# Mutations of a minibinder against an HPt domain-containing protein

The target was an HPt domain-containing protein from Alphaproteobacteria.

Target sequence: MSTGPGSGGGAVDFDHLETYCAGDMQVVTDVLVVFREQAQAWAERLADPGEGGPSEGWRDLAHTIKGAARGIGALALGEAADRAEHGAPSDLAAVRAELDAAVAEVEGYLTRIGGG

Starting binder sequence: PSEAQFKRAILREQRRQKPDFGRRYGGANPNRETIVHLLNVEPARAPDGTPGYDVTLFYVLPGRPPRSNIIDTYFVPEARVRQ

The two are predicted to dock like this:
Amino acid sequence: MSTGPGSGGGAVDFDHLETYCAGDMQVVTDVLVVFREQAQAWAERLADPGEGGPSEGWRDLAHTIKGAARGIGALALGEAADRAEHGAPSDLAAVRAELDAAVAEVEGYLTRIGGG
Amino acid sequence: PSEAQFKRAILREQRRQKPDFGRRYGGANPNRETIVHLLNVEPARAPDGTPGYDVTLFYVLPGRPPRSNIIDTYFVPEARVRQ
């Protein structure tokens, strides 16, 4: 089964989001634009590890990323965020890597459907 | 419960937990209604073992640019859904 116009990466299962939005592509587009904007802010926070690692706020950040990732179908990102939420600050590197992959897939998808 | 009843229960619980959500994020237009879309529902347990769902919502803030909309997740106890 094709999961969308893109292939190879698999970082985002766009069928998930399209299903929850009942095929309303305007809502799908709006969600993905917000995800992309929030991802920039999350990336900045992930790059500021703090003294001896981030504060307890980083677990809240991981929790937030996990929920958003699952909401758009970014399963690998959700798994990485879940691991970090229940693990250690060293797990945040994987979150950042998966976040970047999900953003790239989102940007490609938005270009392909003409959303803006 | 039906999909519509389930969604209504989730939204009722969101309003209970976050009664001023739209006002806090609405900026210059605090009286405009926030439009809410469901993005994910996943069975879960609270730390104390209470069964329920982790639900992800998309909030549209009328009168604001799309980038100002919000994705947020919160836990809904199963008992609240059955009401």

All structures and effects on binding described here were computed by a prediction model, and none was measured in a laboratory.

Variant 1. With Leu38Ile and Asn69Phe, the binder was expected to bind less tightly than the starting design. Leu38, in the binder's first strand, had packed against target Tyr20, which isoleucine only grazed. Phe69, in a loop, gained packing against target Asp30 and Val34, but the reduced contact with Tyr20 may have mattered more. The starting design remained the current lead.

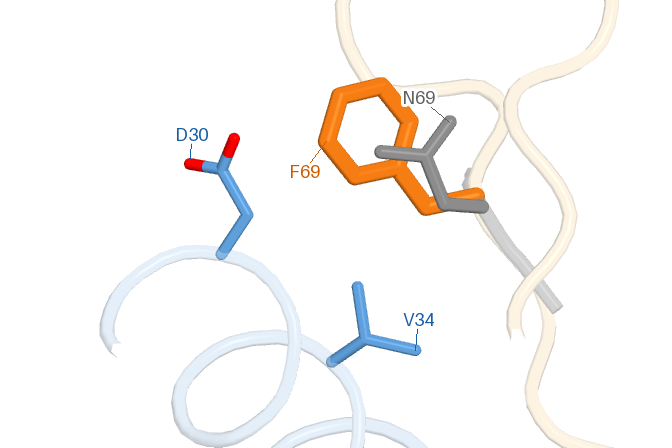
Asn69Phe beside target Asp30 and Val34, with the old side chain in gray, the new one in orange and target residues in blue. In every panel, a dashed line is a polar contact in that particular model; some don't hold up in repeat predictions, and the text doesn't count them.

Variant 2. This variant combined Ile10Ala, Gln17Arg and Thr73Val, which were predicted to help binding. Binder positions 10 and 17, in the first helix, had no steady target contact before or after. In the third strand, Thr73 had packed against target Gly67, whereas Val73 also reached His63 and Thr64. Binder Ile71 gained a backbone hydrogen bond to target Gln38. Exchanging a hydroxyl for a methyl plausibly suited close packing against the target helix, although Thr73Val was not tested alone. All three mutations were carried forward.

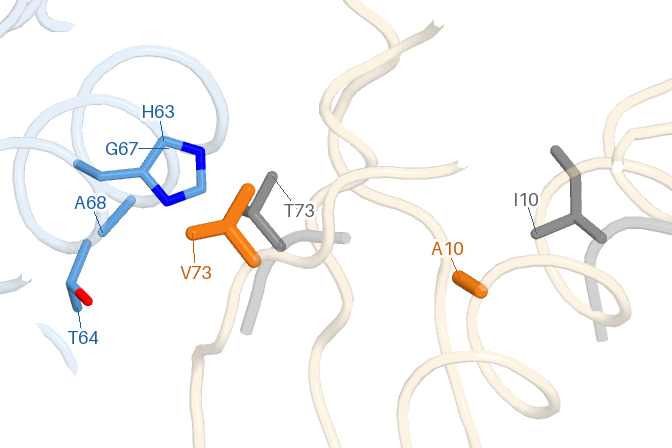
Thr73Val and Ile10Ala, shown with target His63, Thr64, Gly67 and Ala68.

Variant 3. Leu38Met with Leu39Tyr, against the current lead: predicted to be far worse. Leu39, in the first strand, had packed against target Val31 and Gly71 and made a backbone hydrogen bond to His16. Tyr39 replaced these contacts with a backbone hydrogen bond to target Tyr20, which Met38 scarcely reached. The binder shifted, and its Thr56 lost a hydrogen bond to the backbone of target Gly67. The tyrosine ring may have been too bulky for the leucine's site.

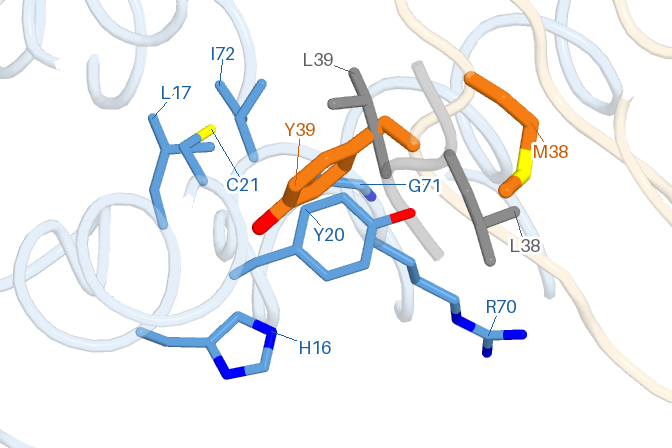
Leu39Tyr and Leu38Met, shown with target residues including His16, Tyr20 and Gly71.

Variant 4. With Leu38Tyr, Leu39Phe and Ile70Phe, weaker binding was expected. Tyr38 left target Tyr20 to pack against Leu17 and Val31 and hydrogen-bond to the backbone of Gly71, while Phe39 had no steady target contact. Binder Asn40 lost its packing against target His16 and Arg70, and binder position 70 remained marginal to the interface. The first strand appeared to have rearranged, with Tyr38 taking over part of Leu39's site.

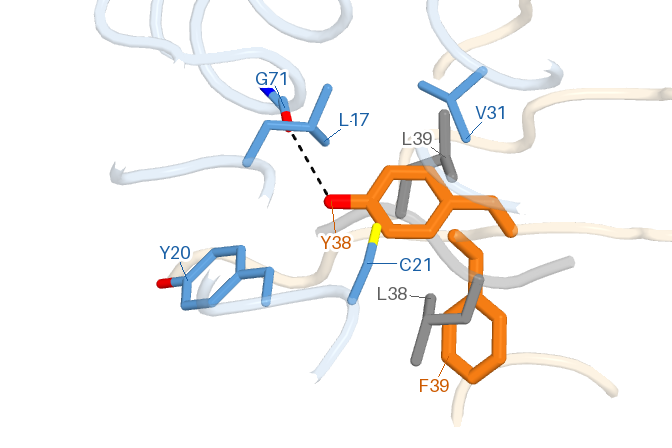
Leu38Tyr and Leu39Phe near target Leu17, Tyr20, Val31 and Gly71, with the old binder laid onto the new pose.

Variant 5. The mutations Leu39Ile, Asn40Ile and Phe58Val were predicted to hurt binding severely. The model could not place this binder with confidence, so its contacts could not be interpreted. In the current lead, Leu39 and Asn40 both contacted target His16, and Phe58, in the second strand, covered target Asp30, Val31 and Val34. Valine offers much less surface than an aromatic ring, but the three effects could not be separated.

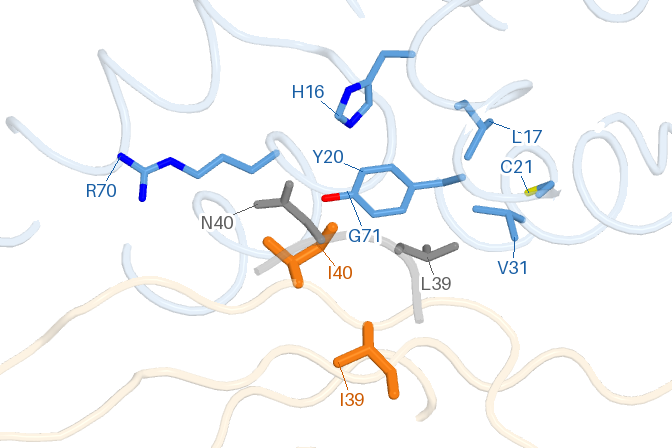
Asn40Ile and Leu39Ile, shown with target residues including His16, Val31, Arg70 and Gly71.

Variant 6. Phe58Tyr with Tyr74Val, against the current lead: predicted to be better. Tyr58 preserved the ring's packing against target Asp30, Val31 and Val34, while binder position 74, in the third strand, had no steady target contact in either form. Binder Thr56 gained packing against target Gly71, and binder Ile71 against target Val31. The binder may have settled more closely, though neither mutation could be credited individually. Both were retained.

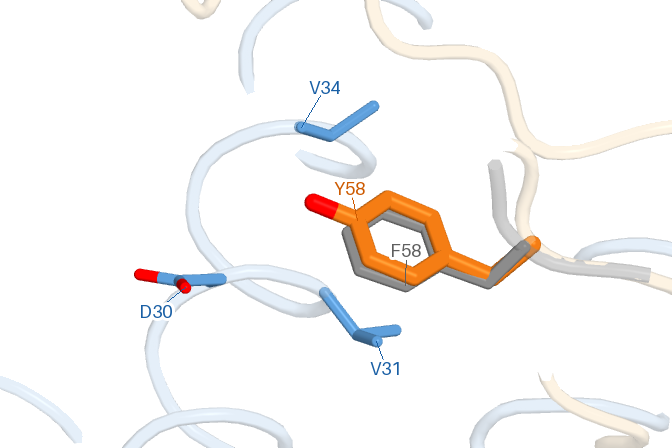
Phe58Tyr beside target Asp30, Val31 and Val34.

Variant 7. With Leu39Tyr, Asn40His and Tyr58Asn, the binder was expected to bind far less tightly. No reliable binding arrangement emerged. The mutations put rings at two first-strand positions that had contacted target His16, and left a small polar side chain where a ring had covered target Val31 and Val34. Crowding, lost hydrophobic packing or both could have been responsible.

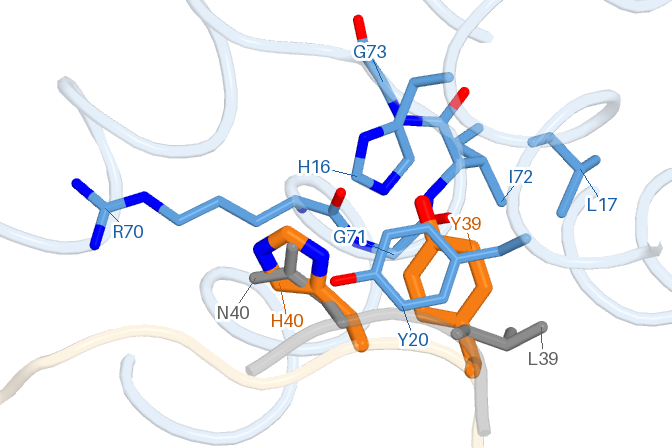
Leu39Tyr and Asn40His near target His16, Tyr20, Arg70 and Gly71, with the variant laid onto the earlier design's pose.

Variant 8. Lys7Arg and Asp72Glu were examined together and were predicted to hurt binding greatly. Binder position 7, in the first helix, had no steady target contact before or after. Asp72, in the third strand, had just brushed target Thr64, and Glu72 made no steady contact. Binder Asp54 also lost its packing against target His63. Both mutations conserved charge, and these small contact changes did not explain so large an effect.

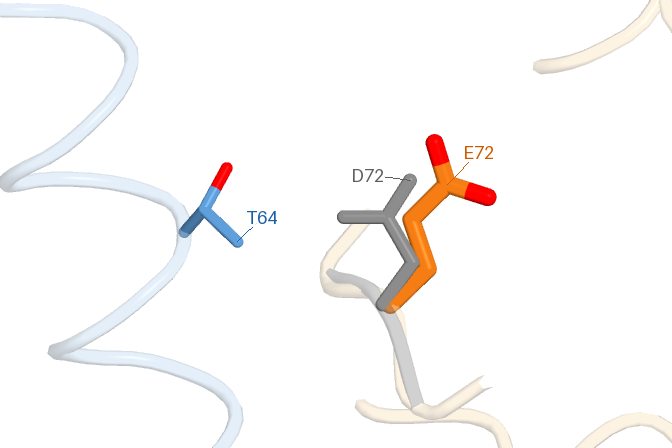
Asp72Glu beside target Thr64.

Variant 9. Arg17Gln, Tyr58Phe and Phe75Arg, against the current lead: predicted to be about equivalent. Phe58 kept the tyrosine's packing partners, and binder position 17 still lacked steady contact. Phe75, in the third strand, had hardly reached target His63. Arg75 packed against and hydrogen-bonded to that histidine and formed a salt bridge with target Glu85, but it also lay close to the positive target Lys66. Repulsion may have offset the new contacts. The mutations were not adopted.

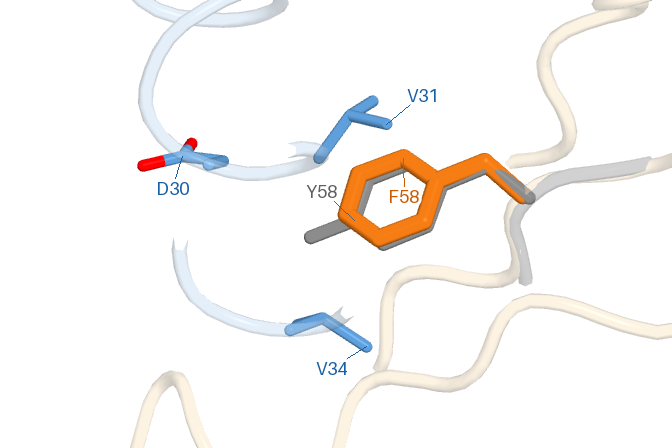
Tyr58Phe beside target Asp30, Val31 and Val34.

Variant 10. With Glu3Asp, Ala4Glu and Asn29Asp, tighter binding was expected. Binder positions 3 and 4 lay in the first helix and position 29 in a loop, and none contacted the target steadily before or after. Binder Thr56 lost its packing against target Gly71, so the contacts did not account for the gain. The added negative charge may have acted indirectly. This variant became the current lead.

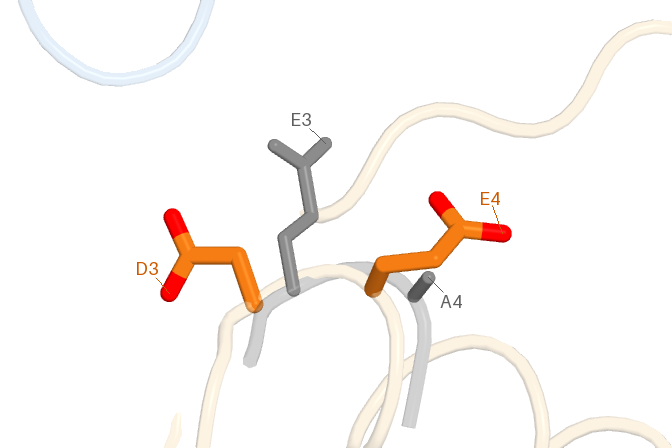
Glu3Asp and Ala4Glu, with no target residue close enough to be drawn.

Variant 11. The pair Leu38Tyr and Ile71Tyr was predicted to hurt binding markedly. Tyr38 retained packing against target Tyr20. Ile71, in the third strand, had packed against target Val31, Val34, Phe35 and Ala68 and made a backbone hydrogen bond to Gln38. Tyr71 kept only Val31 and Ala68, adding a hydrogen bond to the Val31 backbone. New polar contacts formed elsewhere, but binder Asp54 and Thr56 lost their hydrogen bonds to target His63 and Gly67. The compact isoleucine probably fitted this hydrophobic patch better.

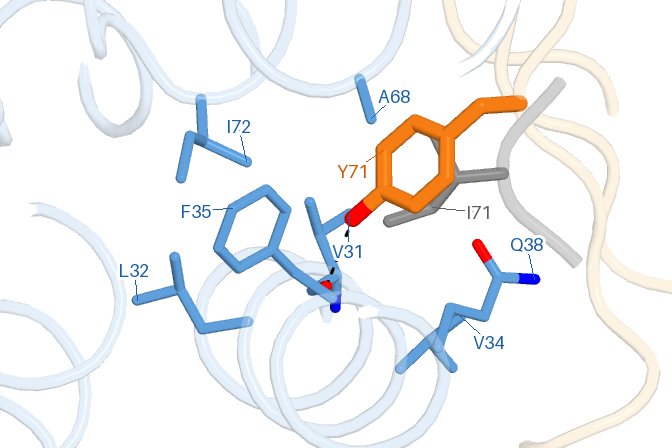
Ile71Tyr among target residues including Val31, Val34, Phe35, Gln38 and Ala68.

Variant 12. Tyr58Phe, Asn69Ala and Val73Pro, against the current lead: predicted to be far worse. Phe58 kept the same packing partners, and Ala69, like the asparagine, only grazed the target. Pro73 packed against target Thr64 as well as His63 and Gly67, but binder Asp54 lost its hydrogen bond and packing with target His63. Proline lacks a backbone amide hydrogen and may have disturbed the third strand, although its effect was not isolated.

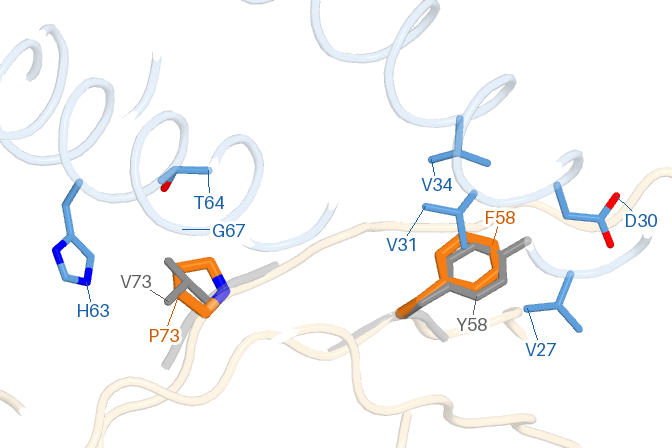
Tyr58Phe and Val73Pro, shown with target residues including Val31, Val34, His63 and Gly67.

Variant 13. With Leu38Ile, Asn40Tyr and Ile70Thr, the binder was expected to bind much less tightly. As in variant 1, Ile38 gave up most of the contact with target Tyr20. Tyr40 still packed against target His16 and Arg70, and Thr70, like the isoleucine, only brushed target Val34 and Gln38. Poorer packing at Tyr20 may have contributed, but the contacts left the size of the decline unexplained.

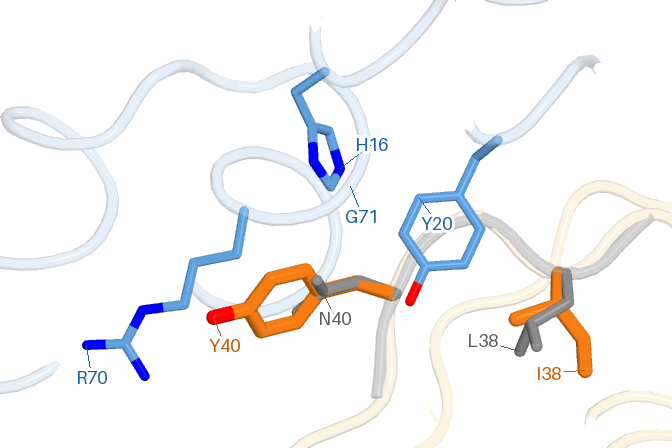
Asn40Tyr and Leu38Ile, shown with target His16, Tyr20, Arg70 and Gly71.

Variant 14. Two second-strand mutations, Asp54Asn and Tyr58Lys, were predicted to hurt binding severely. The model found no dependable placement for the binder. Asp54 had packed against and hydrogen-bonded to target His63 and formed a salt bridge with Lys66, which neutral asparagine cannot do. Lysine replaced the ring over target Val31 and Val34 with a flexible, charged chain. Either change could have destabilized the complex.

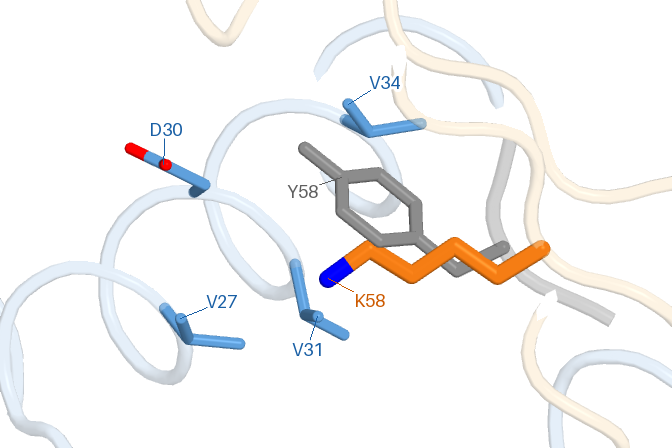
Tyr58Lys, shown with target Val27, Asp30, Val31 and Val34.

Variant 15. Asn40Phe with Glu42Asp, against the current lead: predicted to be far worse. In the first strand, Phe40 retained packing against target His16 and Arg70, and Asp42 retained both packing and the salt bridge with Arg70. Binder Ile71 lost its packing against target Val31. A bulky ring or a shorter acid may have strained the fit around the arginine, but the largely unchanged contacts gave no clear explanation.

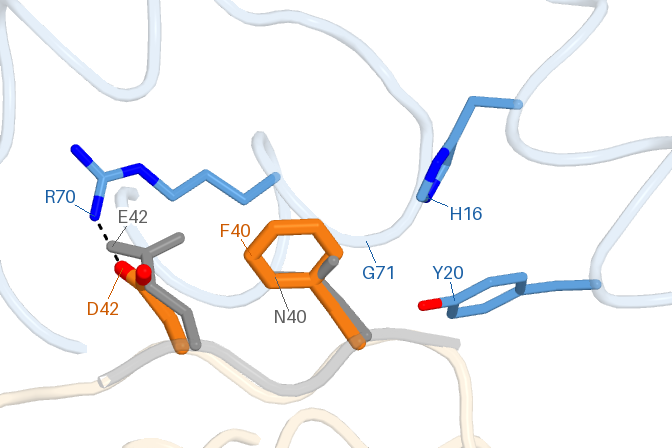
Asn40Phe and Glu42Asp, shown with target His16, Tyr20, Arg70 and Gly71.

Variant 16. With Leu39Phe and Asn69Ala, much weaker binding was expected. Phe39 added packing against target Leu17, Tyr20 and Cys21 to that against Val31 and Gly71, and Ala69 packed against target Val34 and Glu37. However, binder position 39 lost its backbone hydrogen bond to target His16, Leu38 traded packing against target Tyr20 for a backbone hydrogen bond, and Asn40 lost its packing against target His16 and Arg70. The larger ring seemed to gain contacts at the expense of its strand's position.

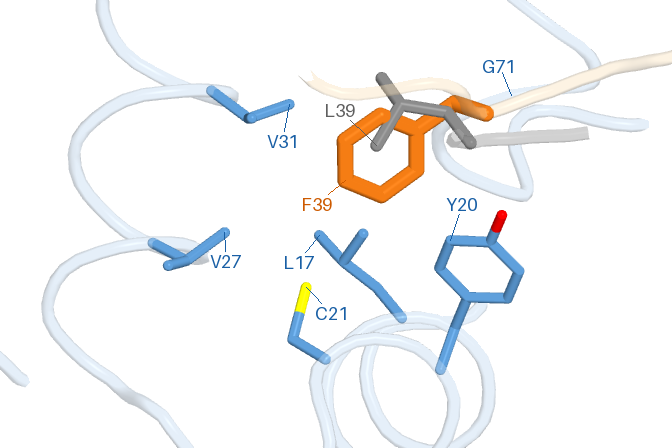
Leu39Phe among target Leu17, Tyr20, Cys21, Val27, Val31 and Gly71.

Variant 17. Val41Ile and Asn69Met were predicted to hurt binding greatly. Binder position 41, in the first strand, only grazed target Tyr20 in either form. Met69 packed against target Val34, which the asparagine had merely brushed, while binder Ile71 lost its packing against target Val31. These modest changes did not explain the outcome, although extra packing from this loop again came without a predicted benefit.

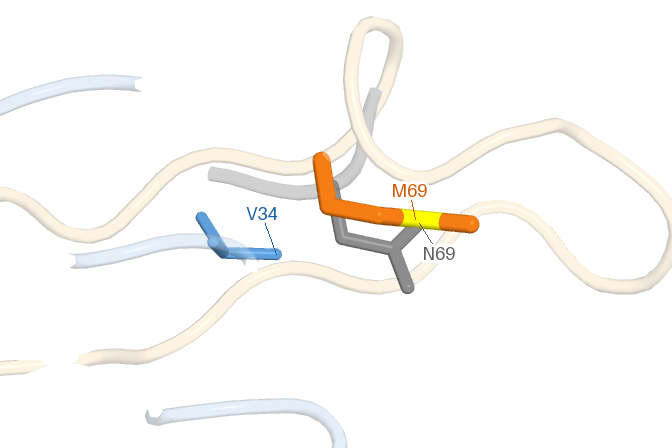
Asn69Met beside target Val34.

The best design overall was variant 10, which carried Glu3Asp, Ala4Glu, Ile10Ala, Gln17Arg, Asn29Asp, Phe58Tyr, Thr73Val and Tyr74Val. It was predicted to bind far better than the starting design, with a confidently modelled interface.

Final binder sequence: PSDEQFKRAALREQRRRKPDFGRRYGGADPNRETIVHLLNVEPARAPDGTPGYDVTLYYVLPGRPPRSNIIDVVFVPEARVRQ

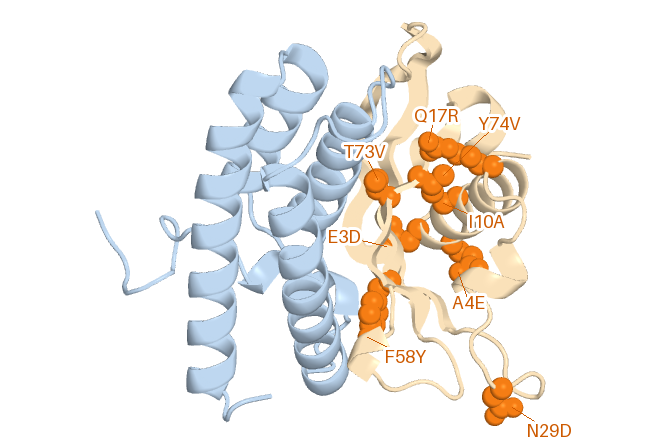
The final complex, with the target in pale blue, the binder in pale orange and side chains that differ from the start as orange spheres.

The predictions favored a binder that laid three strands against the target's helices, with closely fitted nonpolar side chains. These were Leu39 against target Val31 and Gly71, an aromatic ring at binder position 58 over target Asp30, Val31 and Val34, and Ile71 against target Val31, Val34, Phe35 and Ala68. Binder His37, Leu38 and Val73 extended the packing to target Val27, Tyr20, and His63 and Gly67, respectively.

The favored polar contacts joined binder Glu42 to target Arg70, Asp54 to target His63 and Lys66, and Thr56 to the backbone of target Gly67. Binder Asn40 rested against target His16 and Arg70, and the backbones of binder Leu39 and Ile71 hydrogen-bonded to target His16 and Gln38.

The predictions disfavored variants with aromatic rings at binder positions 39, 40 or 71, a non-aromatic residue at 58, proline at 73, a neutral residue at 54, or a replacement for Leu38 or Asn69. Because mutations were always combined, these individual preferences remained inferences. Overall, the predictions favored preserving the fit of the strands over adding bulk to gain contacts.